Client: An isoleucine on a strand of my target sits amid the contacts with my nanobody. The target is a dinitrogenase iron-molybdenum cofactor biosynthesis protein from Candidatus Woesearchaeota.

The target sequence is MKVVVSAKSNDIKSEVDPRFGRCRYFIIAHIENKVITSIEIIENTAKELEHGAGTKAAEIVAETGAKVLITGRLGPNAIEALSHFGIQAYSATCDINSAIKDFIDEKLKRI

The starting nanobody is QVQLQESGGGLVQAGGSLRLSCAASGRTSSLSQMAWFRQTPGKEREFVAAIIFTFDEELYADSVKGRLTISRGNAKNTVSLQMNVLKPDDTAVYYCAARDSRGDGEYKYWGQGTQVTVSS

Here is the predicted structure of the unmutated complex.
């Protein structure tokens, strides 16, 4: 299973960035048997846009093939774009490792 | 093609230490991550630890955190697994695995494995 997290830094030990469209990085975690087995980190190029950052960020997440996103807040355009790509969003306000564990344990709230 | 060769396995008493090594050869320039897995007879292969080369990040299974340490070896494209305070439950065949940056997170390259046996 592939999960994308909006991140404040390029480190899995950092915090979830509550800003989806303006986060600096997306961390892509691969989960098997409730364990993170590998990660990938990409820079979020949507953060530089004057307009449409949320929609562009949703496209970037969709290109990863992930169907799960962990972030903090979503605007209406980002919600609509993520829904179009069939991506389910969840809210977290903690470090990324804890957020992923909470998702695996079904403790995160859907957005 | 990438080939992986493990070394350093053996028999050790409980509480003891071992250091495993894995060397990658062949077309290694695209490798982004190397990992250790282990398997006991009758069980599924279990993730142990990984190192992500591009970010110098390490991942650990909860069961080994604090006792096992993955690190880069002295030679290029070599990783080590330092195994301390070994327990009989750590007895397994340890496999080195690697993946490149392209793909869906699957480890594509696997070594033949090295046996670690921890006696009580």
């Amino acid at each position: 299973m592939k999960v994308v997290v909006s991140a404040k830094s390029n480190d899995i030990k950092s915090e979830v960035d509550p800003r989806f469209g303006r986060c600096r990085y997306f961390i892509i975690a691969h989960i098997e048997n409730k364990v993170i087995t590998s990660i990938e980190i990409i820079e979020n190029t949507a953060k530089e846009l004057e307009h449409g950052a949320g929609t562009k960020a949703a496209e970037i997440v969709a290109e990863t093939g992930a169907k799960v996103l962990i972030t903090g807040r979503l605007g209406p355009n980002a919600i609509e774009a993520l829904s179009h790509f069939g991506i389910q969003a969840y809210s977290a306000t903690c470090d990324i490792n804890s957020a992923i564990k909470d998702f695996i344990d079904e403790k995160l709230k859907r957005i | 093609q990438v080939q992986l060769q493990e070394s350093g396995g053996g028999l050790v008493q409980a509480g003891g230490s071992l250091r495993l090594s894995c060397a990658a050869s062949g077309r290694t320039s695209s490798l982004s991550q190397m990992a250790w897995f282990r398997q006991t007879p009758g069980k599924e292969r279990e993730f142990v630890a990984a190192i992500i080369f591009t970010f110098d990040e390490e991942l650990y299974a909860d069961s080994v955190k604090g006792r096992l340490t993955i690190s880069r070896g002295n030679a290029k494209n070599t990783v080590s697994l330092q195994m301390n305070v070994l327990k009989p439950d750590d007895t397994a065949v340890y496999y080195c695995a690697a993946r490149d940056s392209r793909g869906d997170g699957e480890y594509k390259y696997w070594g033949q494995g090295t046996q670690v046996t921890v006696s009580s």

Consultant: That is target I39, numbering each chain sequentially rather than by an antibody scheme. The binder's Q33 hydrogen-bonds to its backbone, while I52 and L59 rest against it. Every structure and outcome here is a computed prediction, not an assay result. Each swap is made in the binder and judged against the current lead, initially your starting design.

Client: G105 in CDR3 only grazes target H30 and S38. Would G105P strengthen the grip?

Consultant: No, it is predicted to weaken it. The model finds no reliable pose, so there are no new contacts to read. Proline may restrict a loop that needs glycine's freedom.

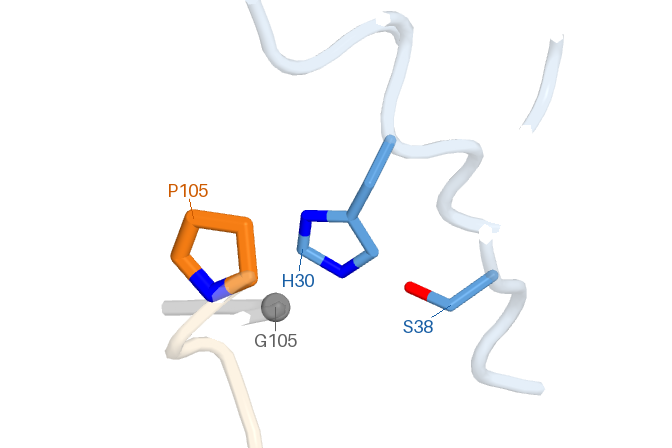
G105P near target H30 and S38, with the old side chain gray, the new one orange and target residues blue. In every panel, a dashed line is a polar contact in that particular model; the description keeps to bonds found in a majority of the models.

Client: E57 in CDR2 lies near target D11, another negative charge. Is E57N worth synthesizing for tighter binding?

Consultant: Very likely, as predicted binding is far better. N57 hydrogen-bonds to the backbone of target N10 and I12 and rests against D11 and I39, while binder L59 gains contact with I12. The neutral amide probably removes repulsion while pairing with the target's loop. This design becomes the current lead.

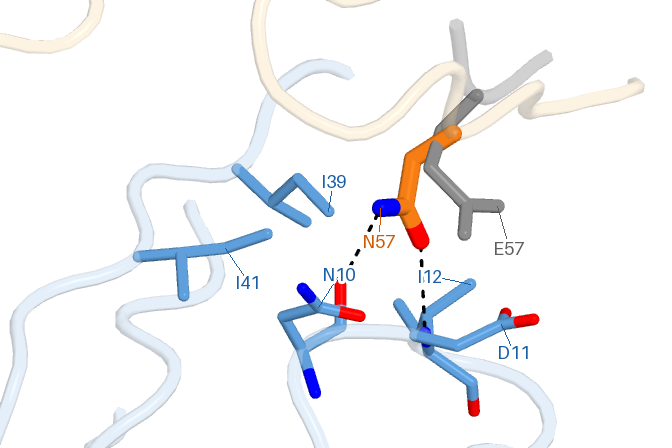
E57N with target N10, D11, I12 and I39.

Client: G105 brushes target H30, S38 and E40 in that lead. Does G105R tighten or loosen the modelled complex?

Consultant: It loosens it greatly. The arginine lies against target K2, but binder G103 loses its backbone hydrogen bond to K2, and N57 loses contact with target D11. A side chain here may displace the loop, so G105 stays.

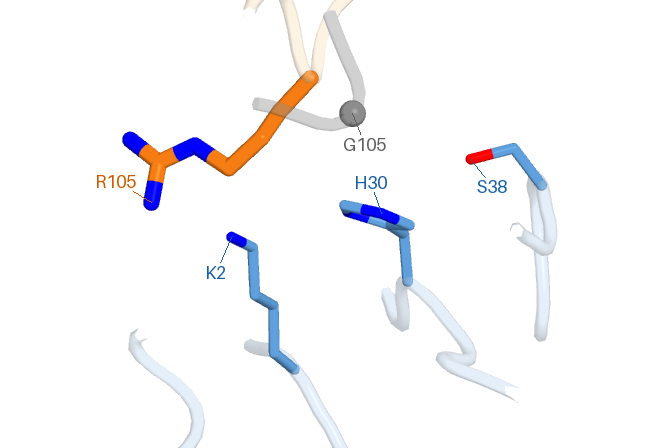
G105R with target K2, H30 and S38.

Client: Would G103Y improve the hold? That CDR3 glycine makes a backbone hydrogen bond to target K2.

Consultant: Yes, the prediction is stronger binding. Y103 keeps that bond and adds packing against target E40 and the helix residue T64. The ring seems to cover surface that glycine leaves bare. The current lead now carries E57N and G103Y.

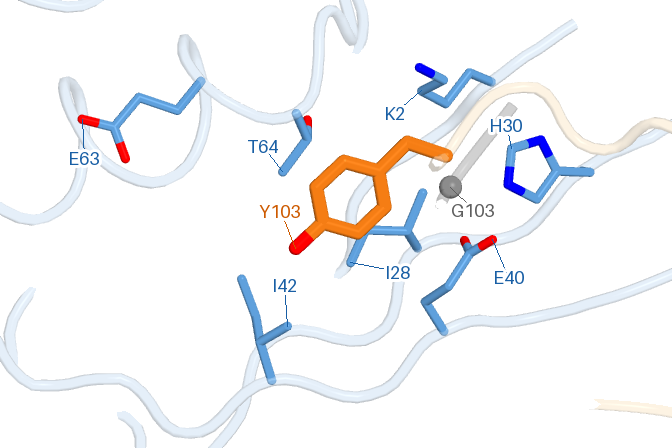
G103Y with target K2, E40, T64 and their neighbors.

Client: I52 in CDR2 sits against target I39. Should I make I52F if I want higher affinity?

Consultant: No, it is expected to bind far worse, and the model cannot settle on a pose. Phenylalanine is also hydrophobic, but its rigid ring may not fit where isoleucine does.

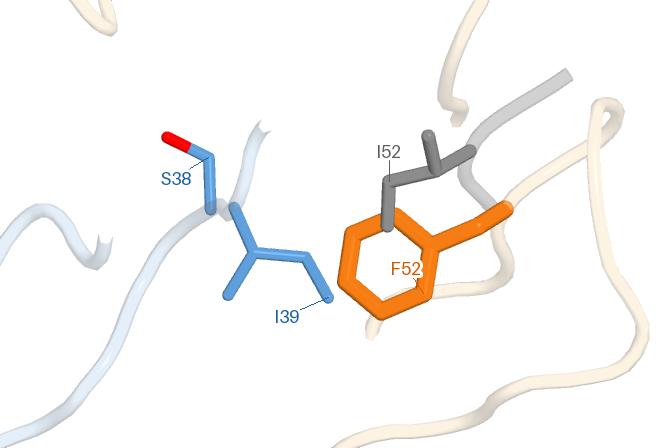
I52F beside target S38 and I39.

Client: R99 in CDR3 forms a salt bridge with target E40. Does R99Y leave the modelled complex tighter or looser?

Consultant: Much looser, with no trustworthy pose. Tyrosine cannot supply the positive charge that pairs with E40, which is a plausible cause, though its different shape could matter too. R99 stays.

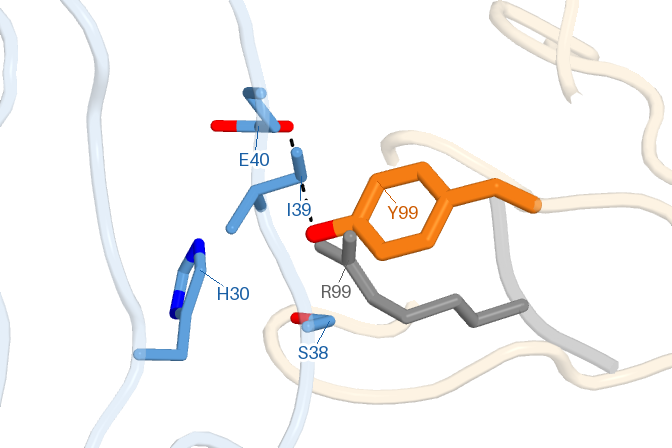
R99Y with target H30, S38, I39 and E40.

Client: S101, also in CDR3, has no lasting contact with the target. Would S101G strengthen the grip?

Consultant: Yes, in the prediction it does. G101 only skims target E40, so contacts don't explain the gain. Glycine might let the loop adopt a more suitable shape. S101G joins E57N and G103Y in the current lead.

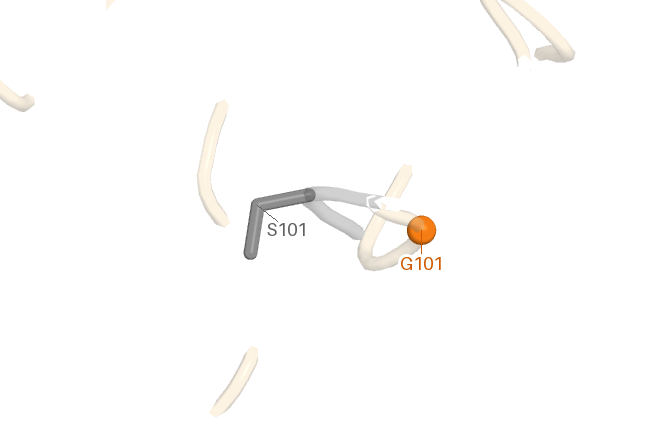
S101G, with no target residue close enough to be drawn.

Client: Y107 in CDR3 hydrogen-bonds to the backbone of target T37 and leans on S38. Is Y107N worth synthesizing?

Consultant: No, it is predicted to bind worse. N107 makes no steady contact, and binder Y103 loses its packing on target E40. Binder Q33 picks up hydrogen bonds to target T37 and S38, apparently without compensating. Asparagine is probably too short to replace tyrosine.

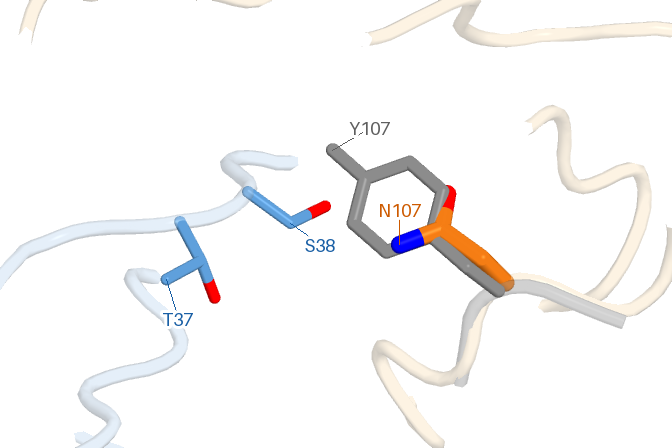
Y107N beside target T37 and S38.

Client: D104 in CDR3 lightly touches target H30 and E40. In the model, does D104F tighten or loosen things?

Consultant: It loosens the complex a great deal. F104 merely brushes H30, and binder Y103 loses contact with target E63. The ring finds little to cover and may disturb its neighbor, so D104 stays.

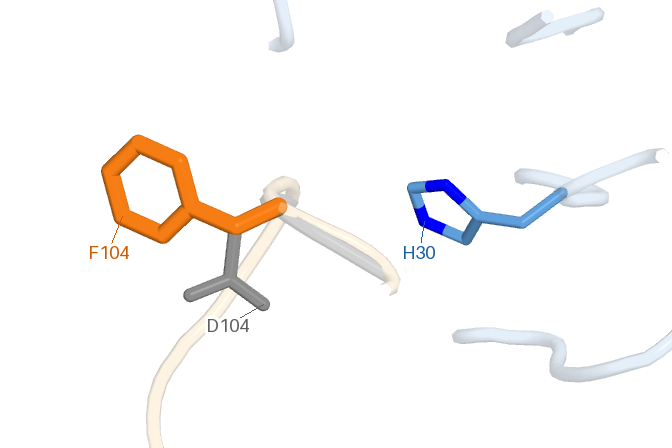
D104F near target H30.

Client: N57 bonds to the backbone of target N10 and I12 and contacts D11, I12 and I39. Would N57E strengthen the grip in the present lead?

Consultant: No, the predicted grip is far weaker. E57 presses against the like-charged D11, and those hydrogen bonds disappear. Binder L59 also loses target I12, and Y103 loses target E40. This agrees with the earlier swap and suggests that an acid is poorly placed beside this loop.

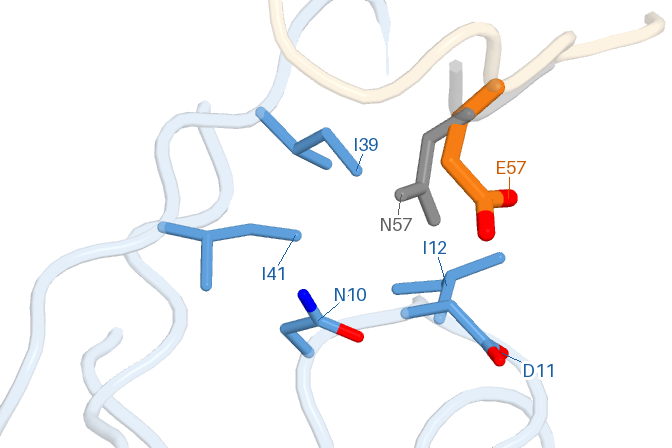
N57E with target N10, D11, I12 and I39.

Client: Is N57L worth making, with leucine taking over from that asparagine against the same target loop and I39?

Consultant: No, expected binding is far worse. L57 only grazes target D11 and I39, and binder L59 loses contact with target I12 and I36. Leucine is neutral and similar in size, but its side chain cannot hydrogen-bond. So asparagine's advantage probably involves its amide as well as its lack of charge.

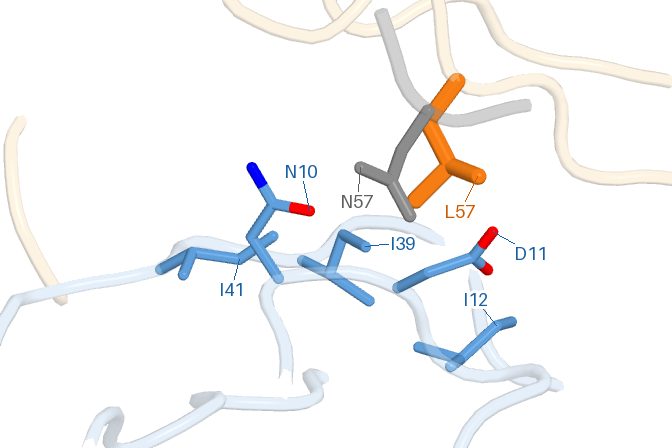
N57L with target N10, D11, I12 and I39.

Client: G105 still skims target H30 and S38. Does G105Q tighten or loosen the computed complex?

Consultant: It loosens it sharply, even though Q105 now rests on H30. The contacts don't account for that. Since proline, arginine and glutamine all fare worse, the loop probably needs glycine's small size or its backbone freedom.

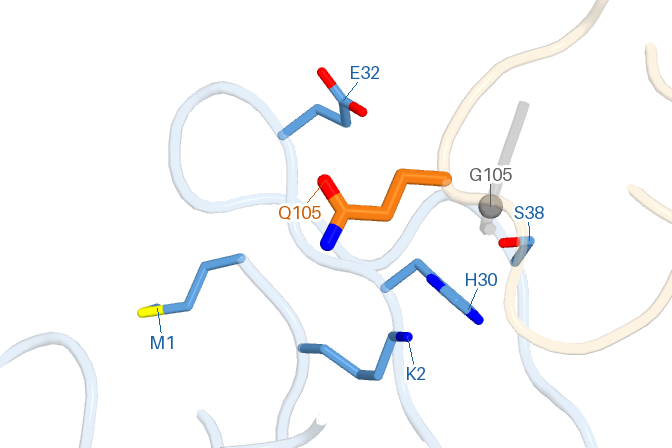
G105Q with target K2, H30, S38 and their neighbors.

Client: F55 in CDR2 lies against target N10 and I41. Would F55T give a firmer hold?

Consultant: No, the modelled hold is weaker. T55 touches the same residues, while binder Y103 gains target I42 and loses E63. Threonine presumably buries less surface than the aromatic ring, so F55 stays.

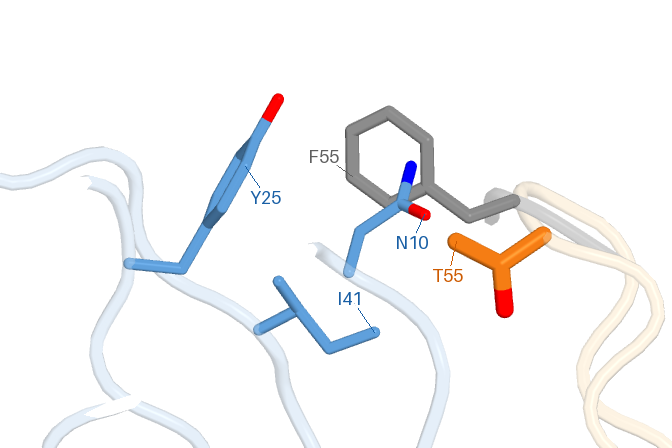
F55T with target N10, Y25 and I41.

Client: Returning to I52 and its contact with target I39, is I52M worth synthesizing?

Consultant: No, predicted binding is far worse. M52 still meets I39, but binder L59 loses target I12 and I39, and N57 loses target D11. Together with the phenylalanine result, this suggests that isoleucine's compact, branched shape helps seat CDR2 and that hydrophobicity alone is not enough.

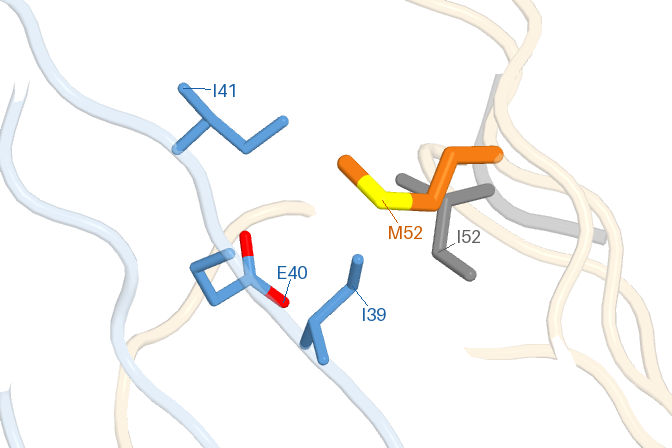
I52M with target I39, E40 and I41.

Client: With D104 just brushing target H30 and E40, does D104Y tighten or loosen the modelled complex?

Consultant: It loosens it, though less than phenylalanine does. Y104 makes the same faint contacts as aspartate, so they offer no explanation. The larger side chain gains no evident packing in exchange for the charge.

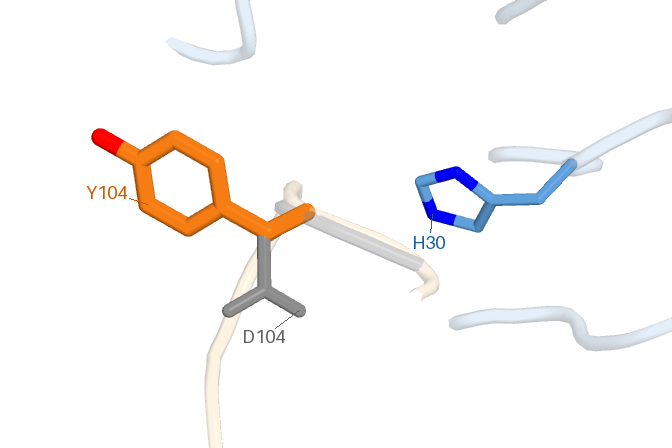
D104Y near target H30.

Client: Y103 now makes backbone hydrogen bonds to target K2 and E40 and packs against I28, E40, E63 and T64. Would Y103G strengthen the grip?

Consultant: No, it is predicted to weaken it greatly. G103 keeps both backbone bonds but loses all that packing. This points to the tyrosine side chain, lying between the target's strands and helix, as the source of the benefit.

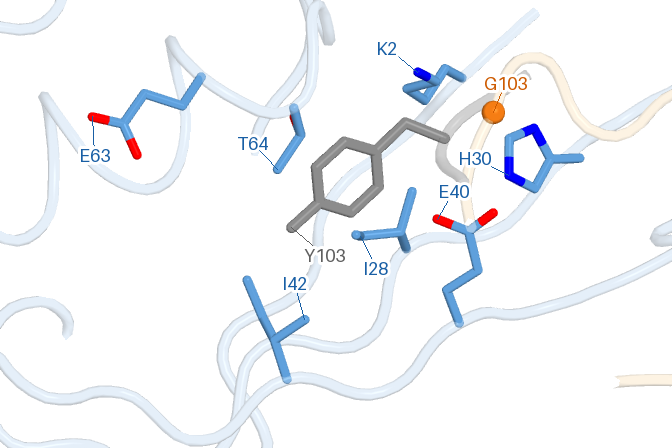
Y103G with target K2, I28, E40, E63 and T64.

Client: Is D104I worth making, given the aspartate's glancing contact with target H30 and E40?

Consultant: No, it is expected to bind worse. I104 touches them just as lightly. Binder R99 gains a hydrogen bond to target S38, while Y107 loses its packing there. All the replacements tried at 104 are bulkier and uncharged, so aspartate may help by staying solvated or shaping the loop.

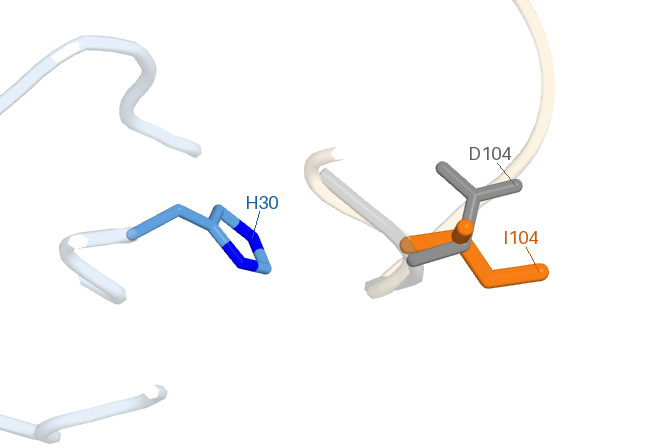
D104I near target H30.

Client: Which design comes out best overall?

Consultant: The one carrying E57N, S101G and G103Y. It is predicted to bind far better than the starting nanobody, and its modelled interface is confident, though real binding remains unknown.

Its sequence is QVQLQESGGGLVQAGGSLRLSCAASGRTSSLSQMAWFRQTPGKEREFVAAIIFTFDNELYADSVKGRLTISRGNAKNTVSLQMNVLKPDDTAVYYCAARDGRYDGEYKYWGQGTQVTVSS

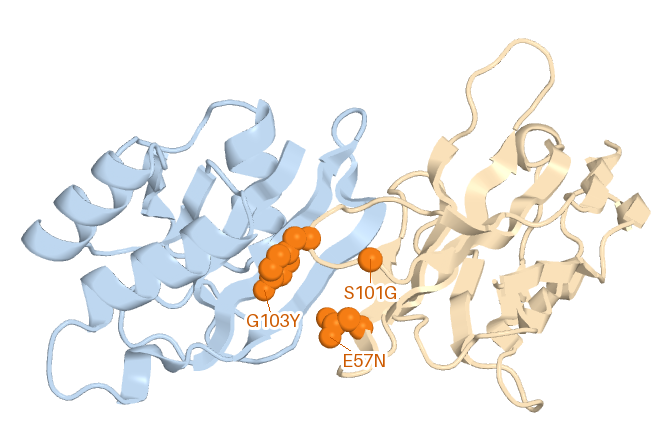
The whole final complex, with the target pale blue, the binder pale orange and the side chains that differ from the start as orange spheres.

Client: What does this target want from a binder?

Consultant: The predictions favor a binder that follows the target strand from T37 to I41 and reaches the loop and helix on either side. In CDR2, that means branched I52 against target I39, aromatic F55 over target N10 and I41, and the neutral amide of N57 bonding to the backbone of target N10 and I12.

In CDR3, they favor positive R99 opposite target E40, the ring of Y103 against target I28, E40, E63 and T64, and Y107 reaching the backbone of target T37. Glycine is preferred at binder positions 101 and 105 and aspartate at 104, although these hardly touch the target.

Other binder contacts are present but never varied: Q33 bonds to the backbone of target I39, F47 covers target V35 and T37, L59 lies against target I12, I36, S38 and I39, and D62 pairs with target K101.

The predictions argue against an acid or a purely hydrophobic side chain at binder position 57, reshaping I52, removing the charge at 99, shrinking the aromatics at 55, 103 and 107, and adding bulk at 104 or 105.